The starting design is a nanobody (VHH) against a KTSC domain-containing protein from Burkholderiaceae. Its CDR2 covers the target's F27, Y33 and Y69 and the helix bearing I62 and S63, while CDR1 and CDR3 reach the target loop from N10 to G12. No binder here has been made or assayed, so every structure and effect on binding is a prediction.

Target: MQPYRNVAGNSGVTAFEILRDGIRVRFADGRTYLYTYRESGRTHVEQMKQRARAGRGLSSYISQTHVPYADKTDRRHD

Starting design: QVQLVESGGGLVQPGRSLRLSCAASGYSISGQLMAWYRQAPGKQRELVASIFGIDMTDYADSVKGRFTISRDNGKNTVYLQMNSLKPEDTAVYYCNVNGRSYWGQGTQVTVSS

Computed backbone of the complex, before any changes:
């Protein structure tokens, strides 16, 4: 995974991984959520990729739009 | 700086319930990862429950089905409802925002006969 820059310093997202059809997002409690075109929608996934690359706005986007995730992994899975 | 104040702890008998509160000031908890941790004497601090957004919650296996984390963004407060309490739940409980490394005083929960 690539570190999330957290430019504003107020996000619980710590890392992300850009995938062809999705994005994986890790939170500070160690959990990782998978968002995919199929389960989350292409528009949401692409918006999340933009914010992940920018290092800002990702956690706000997820919380405000209630993006459905495809899978959640335990804290030990990475 | 964010201030997080934990309250609601106490001494209770096994099988009883407590509700913990974490009031935040100087900082909106909306859109933040909020969590409860606990630390018993001689043990490492452990994650108990976390909440992000409305429904992205997670729980330690030892509390699943007994504890519920929730939030009230209007009161800028996070709650931990603890049902069916056991002696092994005895600890100081701390709330945390975004995994930051500083901790408040916490609130003591003691479960014994």
């Amino acid at each position: 995974m690539q570190p999330y820059r957290n430019v504003a310093g107020n996000s619980g997202v710590t890392a992300f991984e850009i995938l062809r059809d999705g994005i994986r997002v890790r939170f500070a409690d160690g959990r990782t959520y998978l968002y995919t075109y199929r389960e989350s929608g292409r528009t949401h996934v692409e918006q999340m990729k933009q914010r992940a690359r920018a290092g800002r706005g990702l956690s706000s986007y997820i919380s405000q739009t209630h993006v459905p995730y495809a899978d959640k992994t335990d804290r030990r899975h990475d | 700086q964010v201030q997080l104040v934990e309250s609601g702890g106490g001494l209770v008998q096994p099988g009883r319930s407590l509700r913990l509160s974490c009031a935040a000031s100087g900082y909106s908890i909306s859109g933040q990862l909020m969590a409860w941790y606990r630390q018993a004497p001689g043990k490492q601090r452990e994650l108990v429950a976390s909440i992000f957004g409305i429904d992205m919650t997670d729980y330690a296996d030892s509390v699943k089905g007994r504890f519920t984390i929730s939030r009230d963004n209007g009161k800028n407060t996070v709650y931990l409802q603890m049902n069916s309490l056991k002696p092994e739940d005895t600890a100081v409980y701390y709330c945390n925002v975004n995994g930051r490394s500083y901790w408040g005083q916490g609130t003591q929960v003691t479960v014994s006969s």

Numbering is sequential along each chain, not by an antibody scheme. Every edit is in the binder, and each candidate is built on the reference, the best design so far.

## Candidate 1

M56 rests against the target's F27, Y33 and Y69. What does M to F at position 56 do?

Result: The edit is computed to be strongly unfavorable, and no reliable pose emerges. A rigid ring may fit these surroundings less easily than flexible methionine. The reference stays.

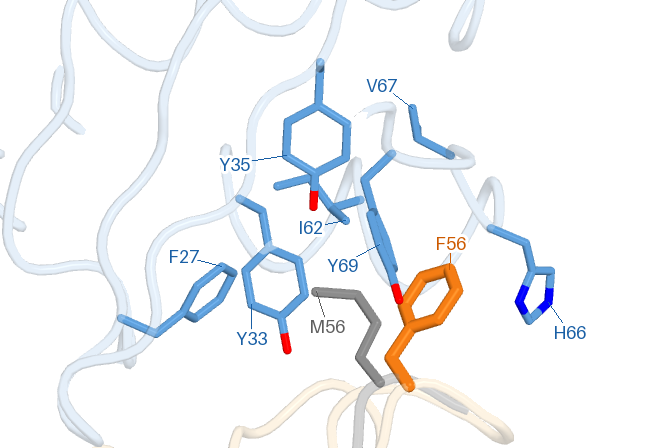
M to F at position 56 (old side chain gray, new orange) near the target's F27, Y33 and Y69 (blue). Here and below, any dashes link polar atoms that lie close in one sampled model; some don't hold up in repeat predictions, and the text doesn't count them.

## Candidate 2

Binder F52 touches target F27, S59, I62 and S63. Binder D58 forms salt bridges with target R31, K72 and R75, and binder N98 hydrogen-bonds to the target backbone at N10 and G12. How do F to V at position 52, D to L at 58 and N to G at 98 fare?

Result: The trio is computed to be very unfavorable, leaving the pose uncertain. Packing and polar bonds are removed together, so no single edit can be blamed.

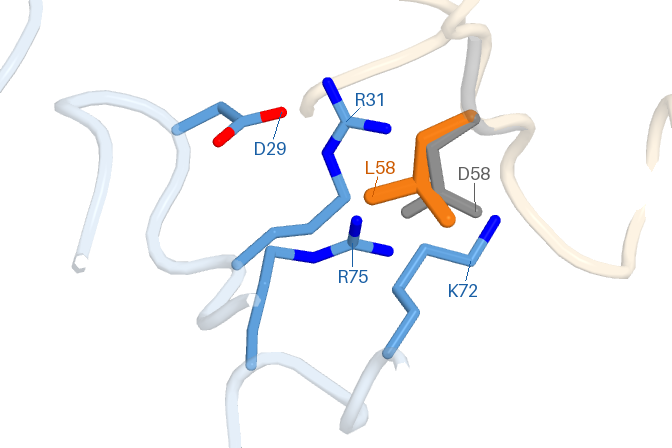
D to L at position 58, laid onto the earlier pose, with target D29, R31, K72 and R75.

## Candidate 3

Binder Q32 only grazes the target's N10. What follows from Q to D at position 32?

Result: A large unfavorable effect is computed, with no dependable pose. So faint a contact does not explain it, though the added charge may be poorly accommodated.

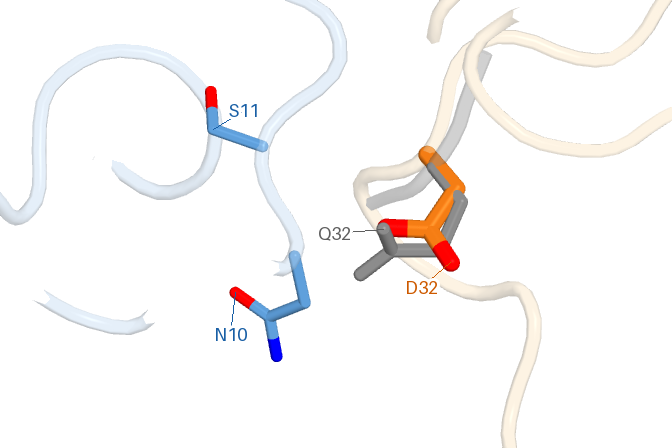
Q to D at position 32 beside target N10 and S11.

## Candidate 4

Binder G31 brushes target S59 and S63, M56 meets the target's aromatic rings, and binder Y59 skims target R75. What about G to E at position 31, M to A at 56 and Y to F at 59?

Result: This set is computed to be highly unfavorable, and its placement is unresolved. Alanine probably leaves a gap and glutamate may crowd the helix, but neither is tested alone.

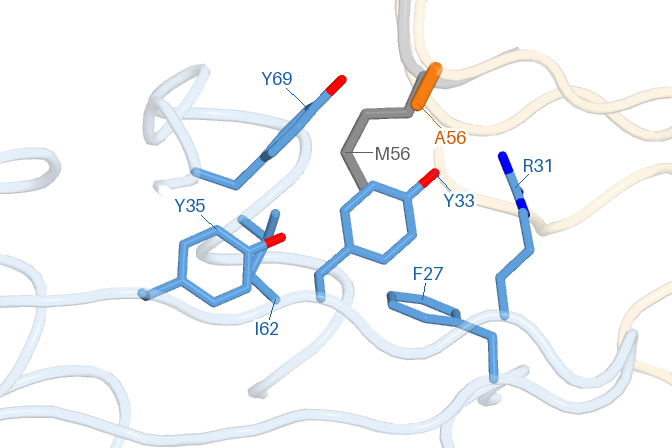
M to A at position 56 facing target F27, Y33 and Y69.

## Candidate 5

Binder I29 has no lasting target contact. Binder D58, despite its salt bridges, lies near the like-charged target D29. How do I to S at position 29 and D to N at 58 compare?

Result: The pair is computed to be favorable and becomes the reference. N58 hydrogen-bonds to target D29, R31, Y33 and K72, while S29 stays out of steady contact. Binder G31 gains a backbone bond to target S59, and binder Y27 leaves target N10. A neutral amide plausibly relieves repulsion while keeping polar partners, though position 29 may contribute.

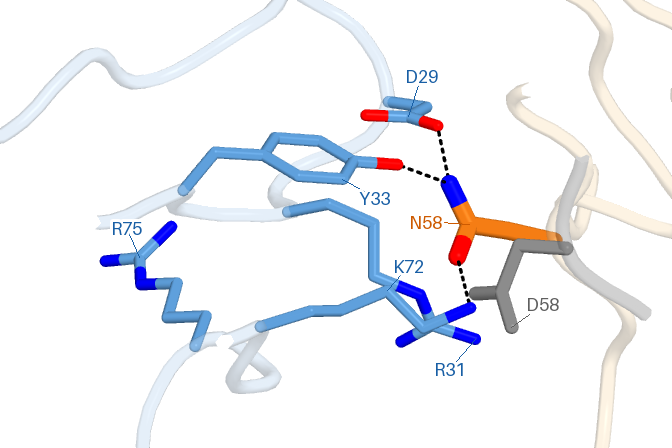
D to N at position 58 among target D29, R31, Y33 and K72.

## Candidate 6

Binder F52 lies between the target's F27 and its helix. What happens with F to L at position 52?

Result: Leucine is computed to be favorable and is carried forward. It keeps target F27, I62 and S63 but loses S59. Binder D55 gains a hydrogen bond to target H66, while binder Q32, T57 and N58 each lose one. A smaller hydrophobic side chain may let the loop settle more comfortably.

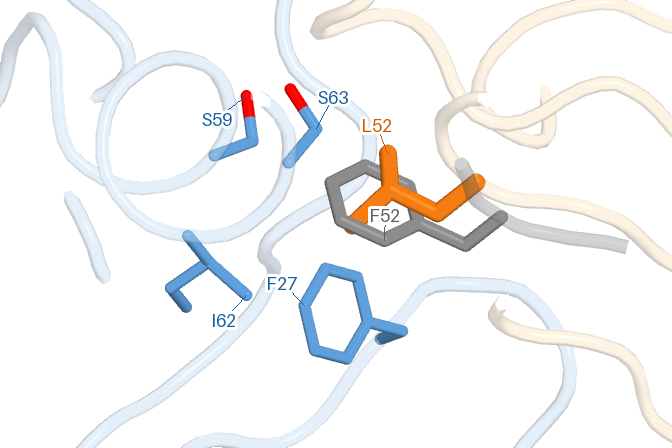
F to L at position 52 against target F27, I62 and S63.

## Candidate 7

Binder Q32 lightly touches target N10, M34 has no steady contact, and M56 now meets target F27, Y33 and I62. What comes of Q to N at position 32, M to F at 34 and M to F at 56?

Result: Together they are computed to be favorable, giving a new reference. N32 packs against target N10 and bonds to it backbone to backbone, F56 contacts target F27, Y33 and Y69, and F34 makes no lasting contact. Binder S30 gains hydrogen bonds to target S63 and Q64, and G31 to target G12, although N98 loses its bond to target N10.

Closer CDR1 pairing may explain the gain, but credit cannot be divided. F56 fares badly in candidate 1, so its effect apparently depends on the other residues present.

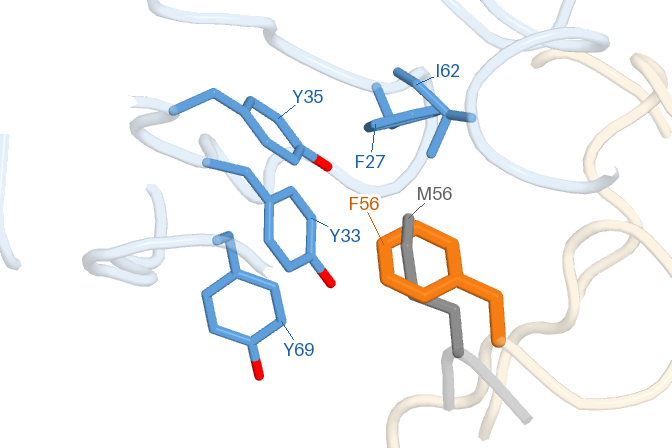
M to F at position 56 with target F27, Y33 and Y69.

## Candidate 8

Binder S30 bonds to target S63 and Q64, F56 sits among the target's aromatics, and N98 bonds to the target's G12 backbone. What is the effect of S to D at position 30, F to M at 56 and N to L at 98?

Result: The combination is computed to be sharply unfavorable and is dropped. D30 keeps only its backbone hydrogen bond, M56 trades target Y69 for I62, and L98 shifts to target A28. Binder G31 and N32 lose backbone bonds, suggesting that CDR1 loosens.

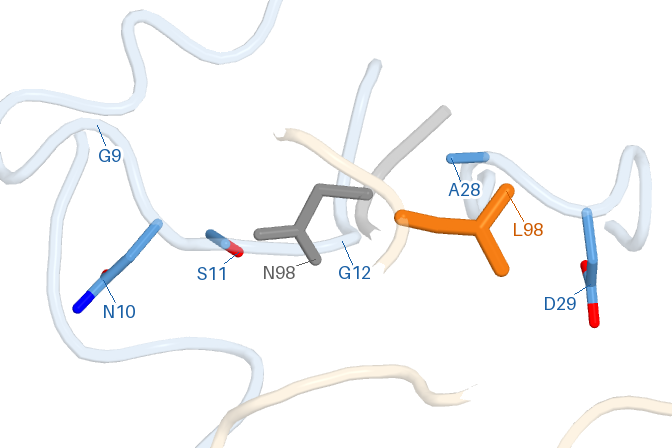
N to L at position 98 near target S11, G12 and A28.

## Candidate 9

Binder L52 touches target F27 and S63, D55 bonds to target H66, and N58 to target Y33 and K72. How do L to F at position 52, D to A at 55 and N to Q at 58 perform?

Result: They are computed to be strongly unfavorable. F52 regains its helix contacts and Q58 adds a bond to target R31, but A55 loses H66. CDR3 gains bonds to the target loop while CDR1 loses backbone bonds to target N10, G12 and S60. Bulkier CDR2 residues may displace CDR1.

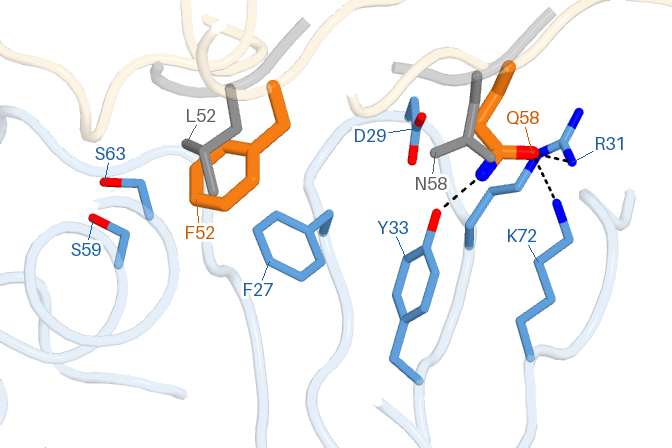
N to Q at position 58 and L to F at 52, with target F27, R31, S63 and K72.

## Candidate 10

Binder N98 nestles against target S11 and G12, bonding to the latter's backbone. What does N to L at position 98 do alone?

Result: It is computed to be very unfavorable, with no trustworthy pose. Leucine is similar in size but its side chain cannot hydrogen-bond, so the amide probably anchors this edge.

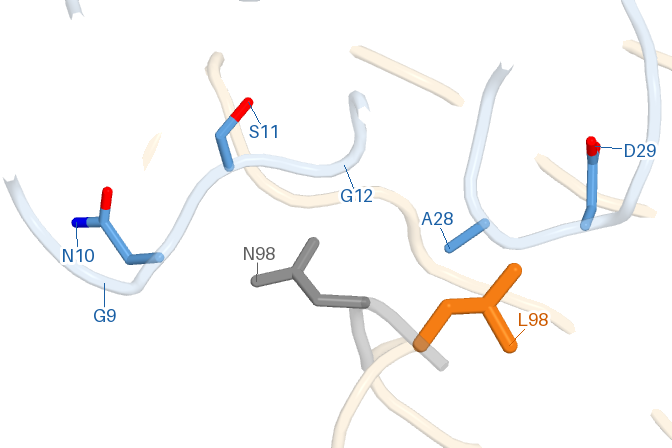
N to L at position 98 beside target N10, S11 and G12.

## Candidate 11

Binder L33 contacts target A28 and D29, L52 target F27 and S63, and N98 target S11 and G12. What about L to D at position 33, L to D at 52 and N to L at 98?

Result: A heavily unfavorable change is computed, and the pose is undetermined. L98 alone could account for this, though acids near the target's D29 and F27 probably add repulsion and buried charge.

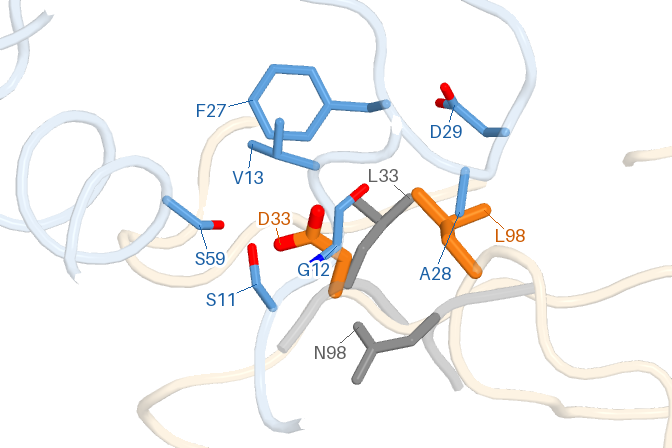
N to L at position 98 and L to D at 33, laid onto the earlier pose, with target G12, A28 and D29.

## Candidate 12

Binder S29 now touches target N10, S30 bonds to target S63 and Q64, and F56 meets the target's rings. How do S to N at position 29, S to L at 30 and F to A at 56 turn out?

Result: The three are computed to be markedly unfavorable, with no settled pose. Losing the hydroxyl at 30 or the bulk at 56 could each be responsible.

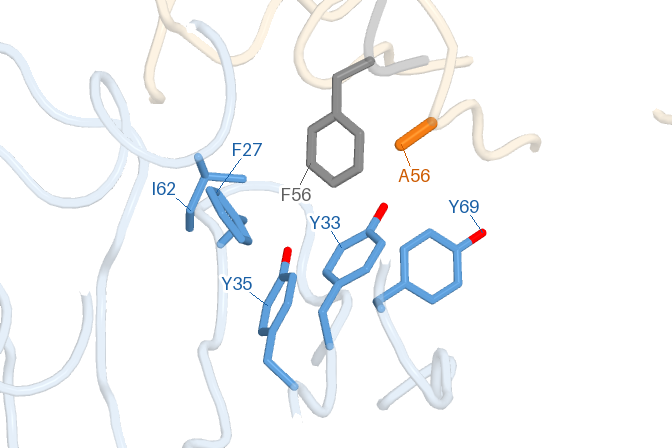
F to A at position 56 opposite target F27, Y33 and Y69.

## Candidate 13

Binder L52 sits against target F27 and S63. What does L to Y at position 52 bring?

Result: Tyrosine is computed to be strongly unfavorable. It adds packing on target S59 and I62 and a hydrogen bond to the S59 backbone, yet binder S30 and G31 lose their bonds to target S63 and S60. The larger ring seems to push CDR1 off the helix.

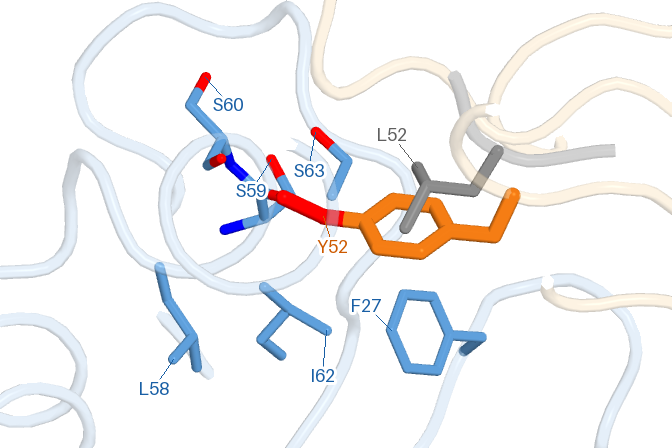
L to Y at position 52 with target F27, S59, I62 and S63.

## Candidate 14

Binder G31 bonds through its backbone to target G12, S59 and S60, and N32 to target N10. What follows from G to L at position 31 and N to S at 32?

Result: The pair is computed to be highly unfavorable. Both keep their backbone bonds to the target loop, and S32 adds another bond to target N10. L31 packs against target N10 and S60, but positions 30 and 31 lose their hydrogen bonds to the helix. A side chain at 31 may act as a wedge.

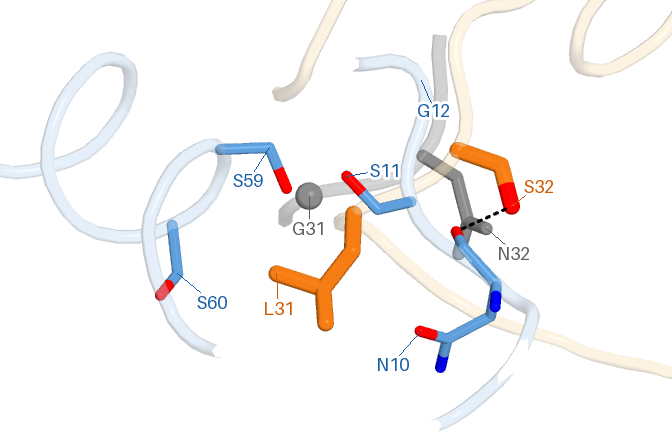
G to L at position 31 and N to S at 32, with target N10, G12 and S60.

## Candidate 15

Binder L33 and S50 both touch target D29, S50 with a hydrogen bond. How do L to V at position 33 and S to R at 50 fare?

Result: Their effect is computed to be very unfavorable, and no clear pose forms. Arginine could pair with D29, but may be too large or too near target R31. Valine's shorter reach may also matter.

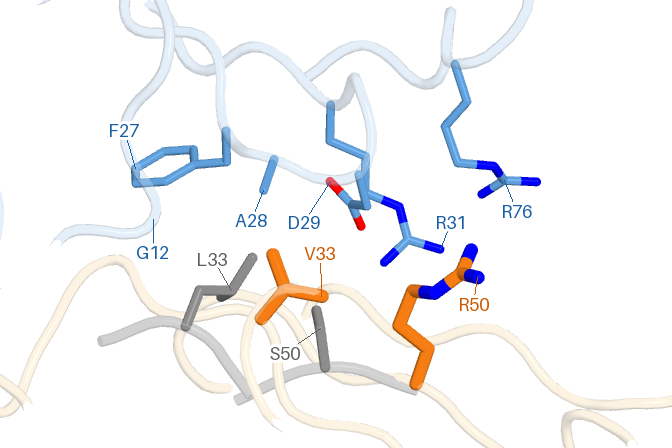
S to R at position 50 and L to V at 33, near target A28, D29 and R31.

## Candidate 16

Binder L52 covers target F27 and S63. What happens with L to S at position 52?

Result: Serine is computed to be sharply unfavorable. It makes no steady target contact, and although nearby binder residues gain some, CDR1 loses bonds to target N10, S60 and Q64. The site probably needs hydrophobic filling of about leucine's size.

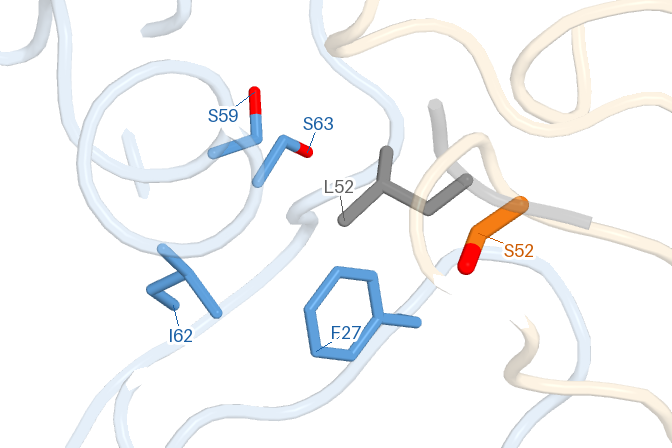
L to S at position 52 facing target F27, I62 and S63.

## What the target wants

Candidate 7 is the best design overall, computed to be far more favorable than the start, with a confidently modelled interface. It carries S29, N32, F34, L52, F56 and N58.

Final design: QVQLVESGGGLVQPGRSLRLSCAASGYSSSGNLFAWYRQAPGKQRELVASILGIDFTNYADSVKGRFTISRDNGKNTVYLQMNSLKPEDTAVYYCNVNGRSYWGQGTQVTVSS

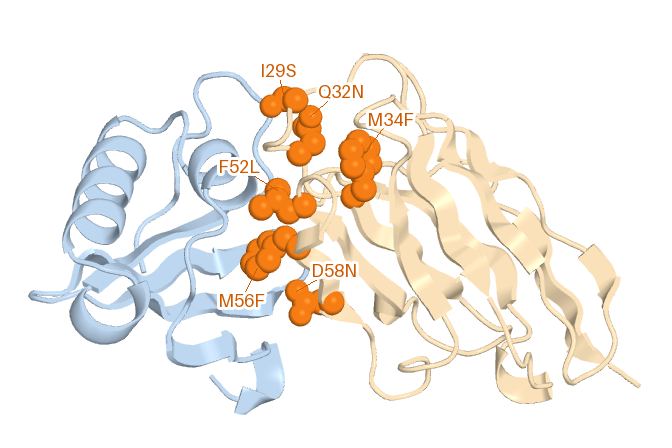
The final complex, target pale blue and binder pale orange, with changed side chains as orange spheres.

The predictions favor a hydrophobic center over the target's F27, Y33 and Y69: leucine at binder position 52 and a large nonpolar residue at 56, where phenylalanine works alongside the other retained edits. Around it, they favor small or neutral polar binder residues: S30 and G31 against the target helix, N32 and N98 along the target's N10 to G12 loop, and N58 by target R31, Y33 and K72. Binder L33 and S50 hold target D29, and D55 reaches target H66, although several of these positions are edited only in combination.

The predictions argue against aromatic or polar residues at 52 and losing the amide at 98, and less conclusively against alanine at 56 or bulk at 31 and 50. Extra contacts are not expected to help when they cost CDR1 its hydrogen bonds to the target.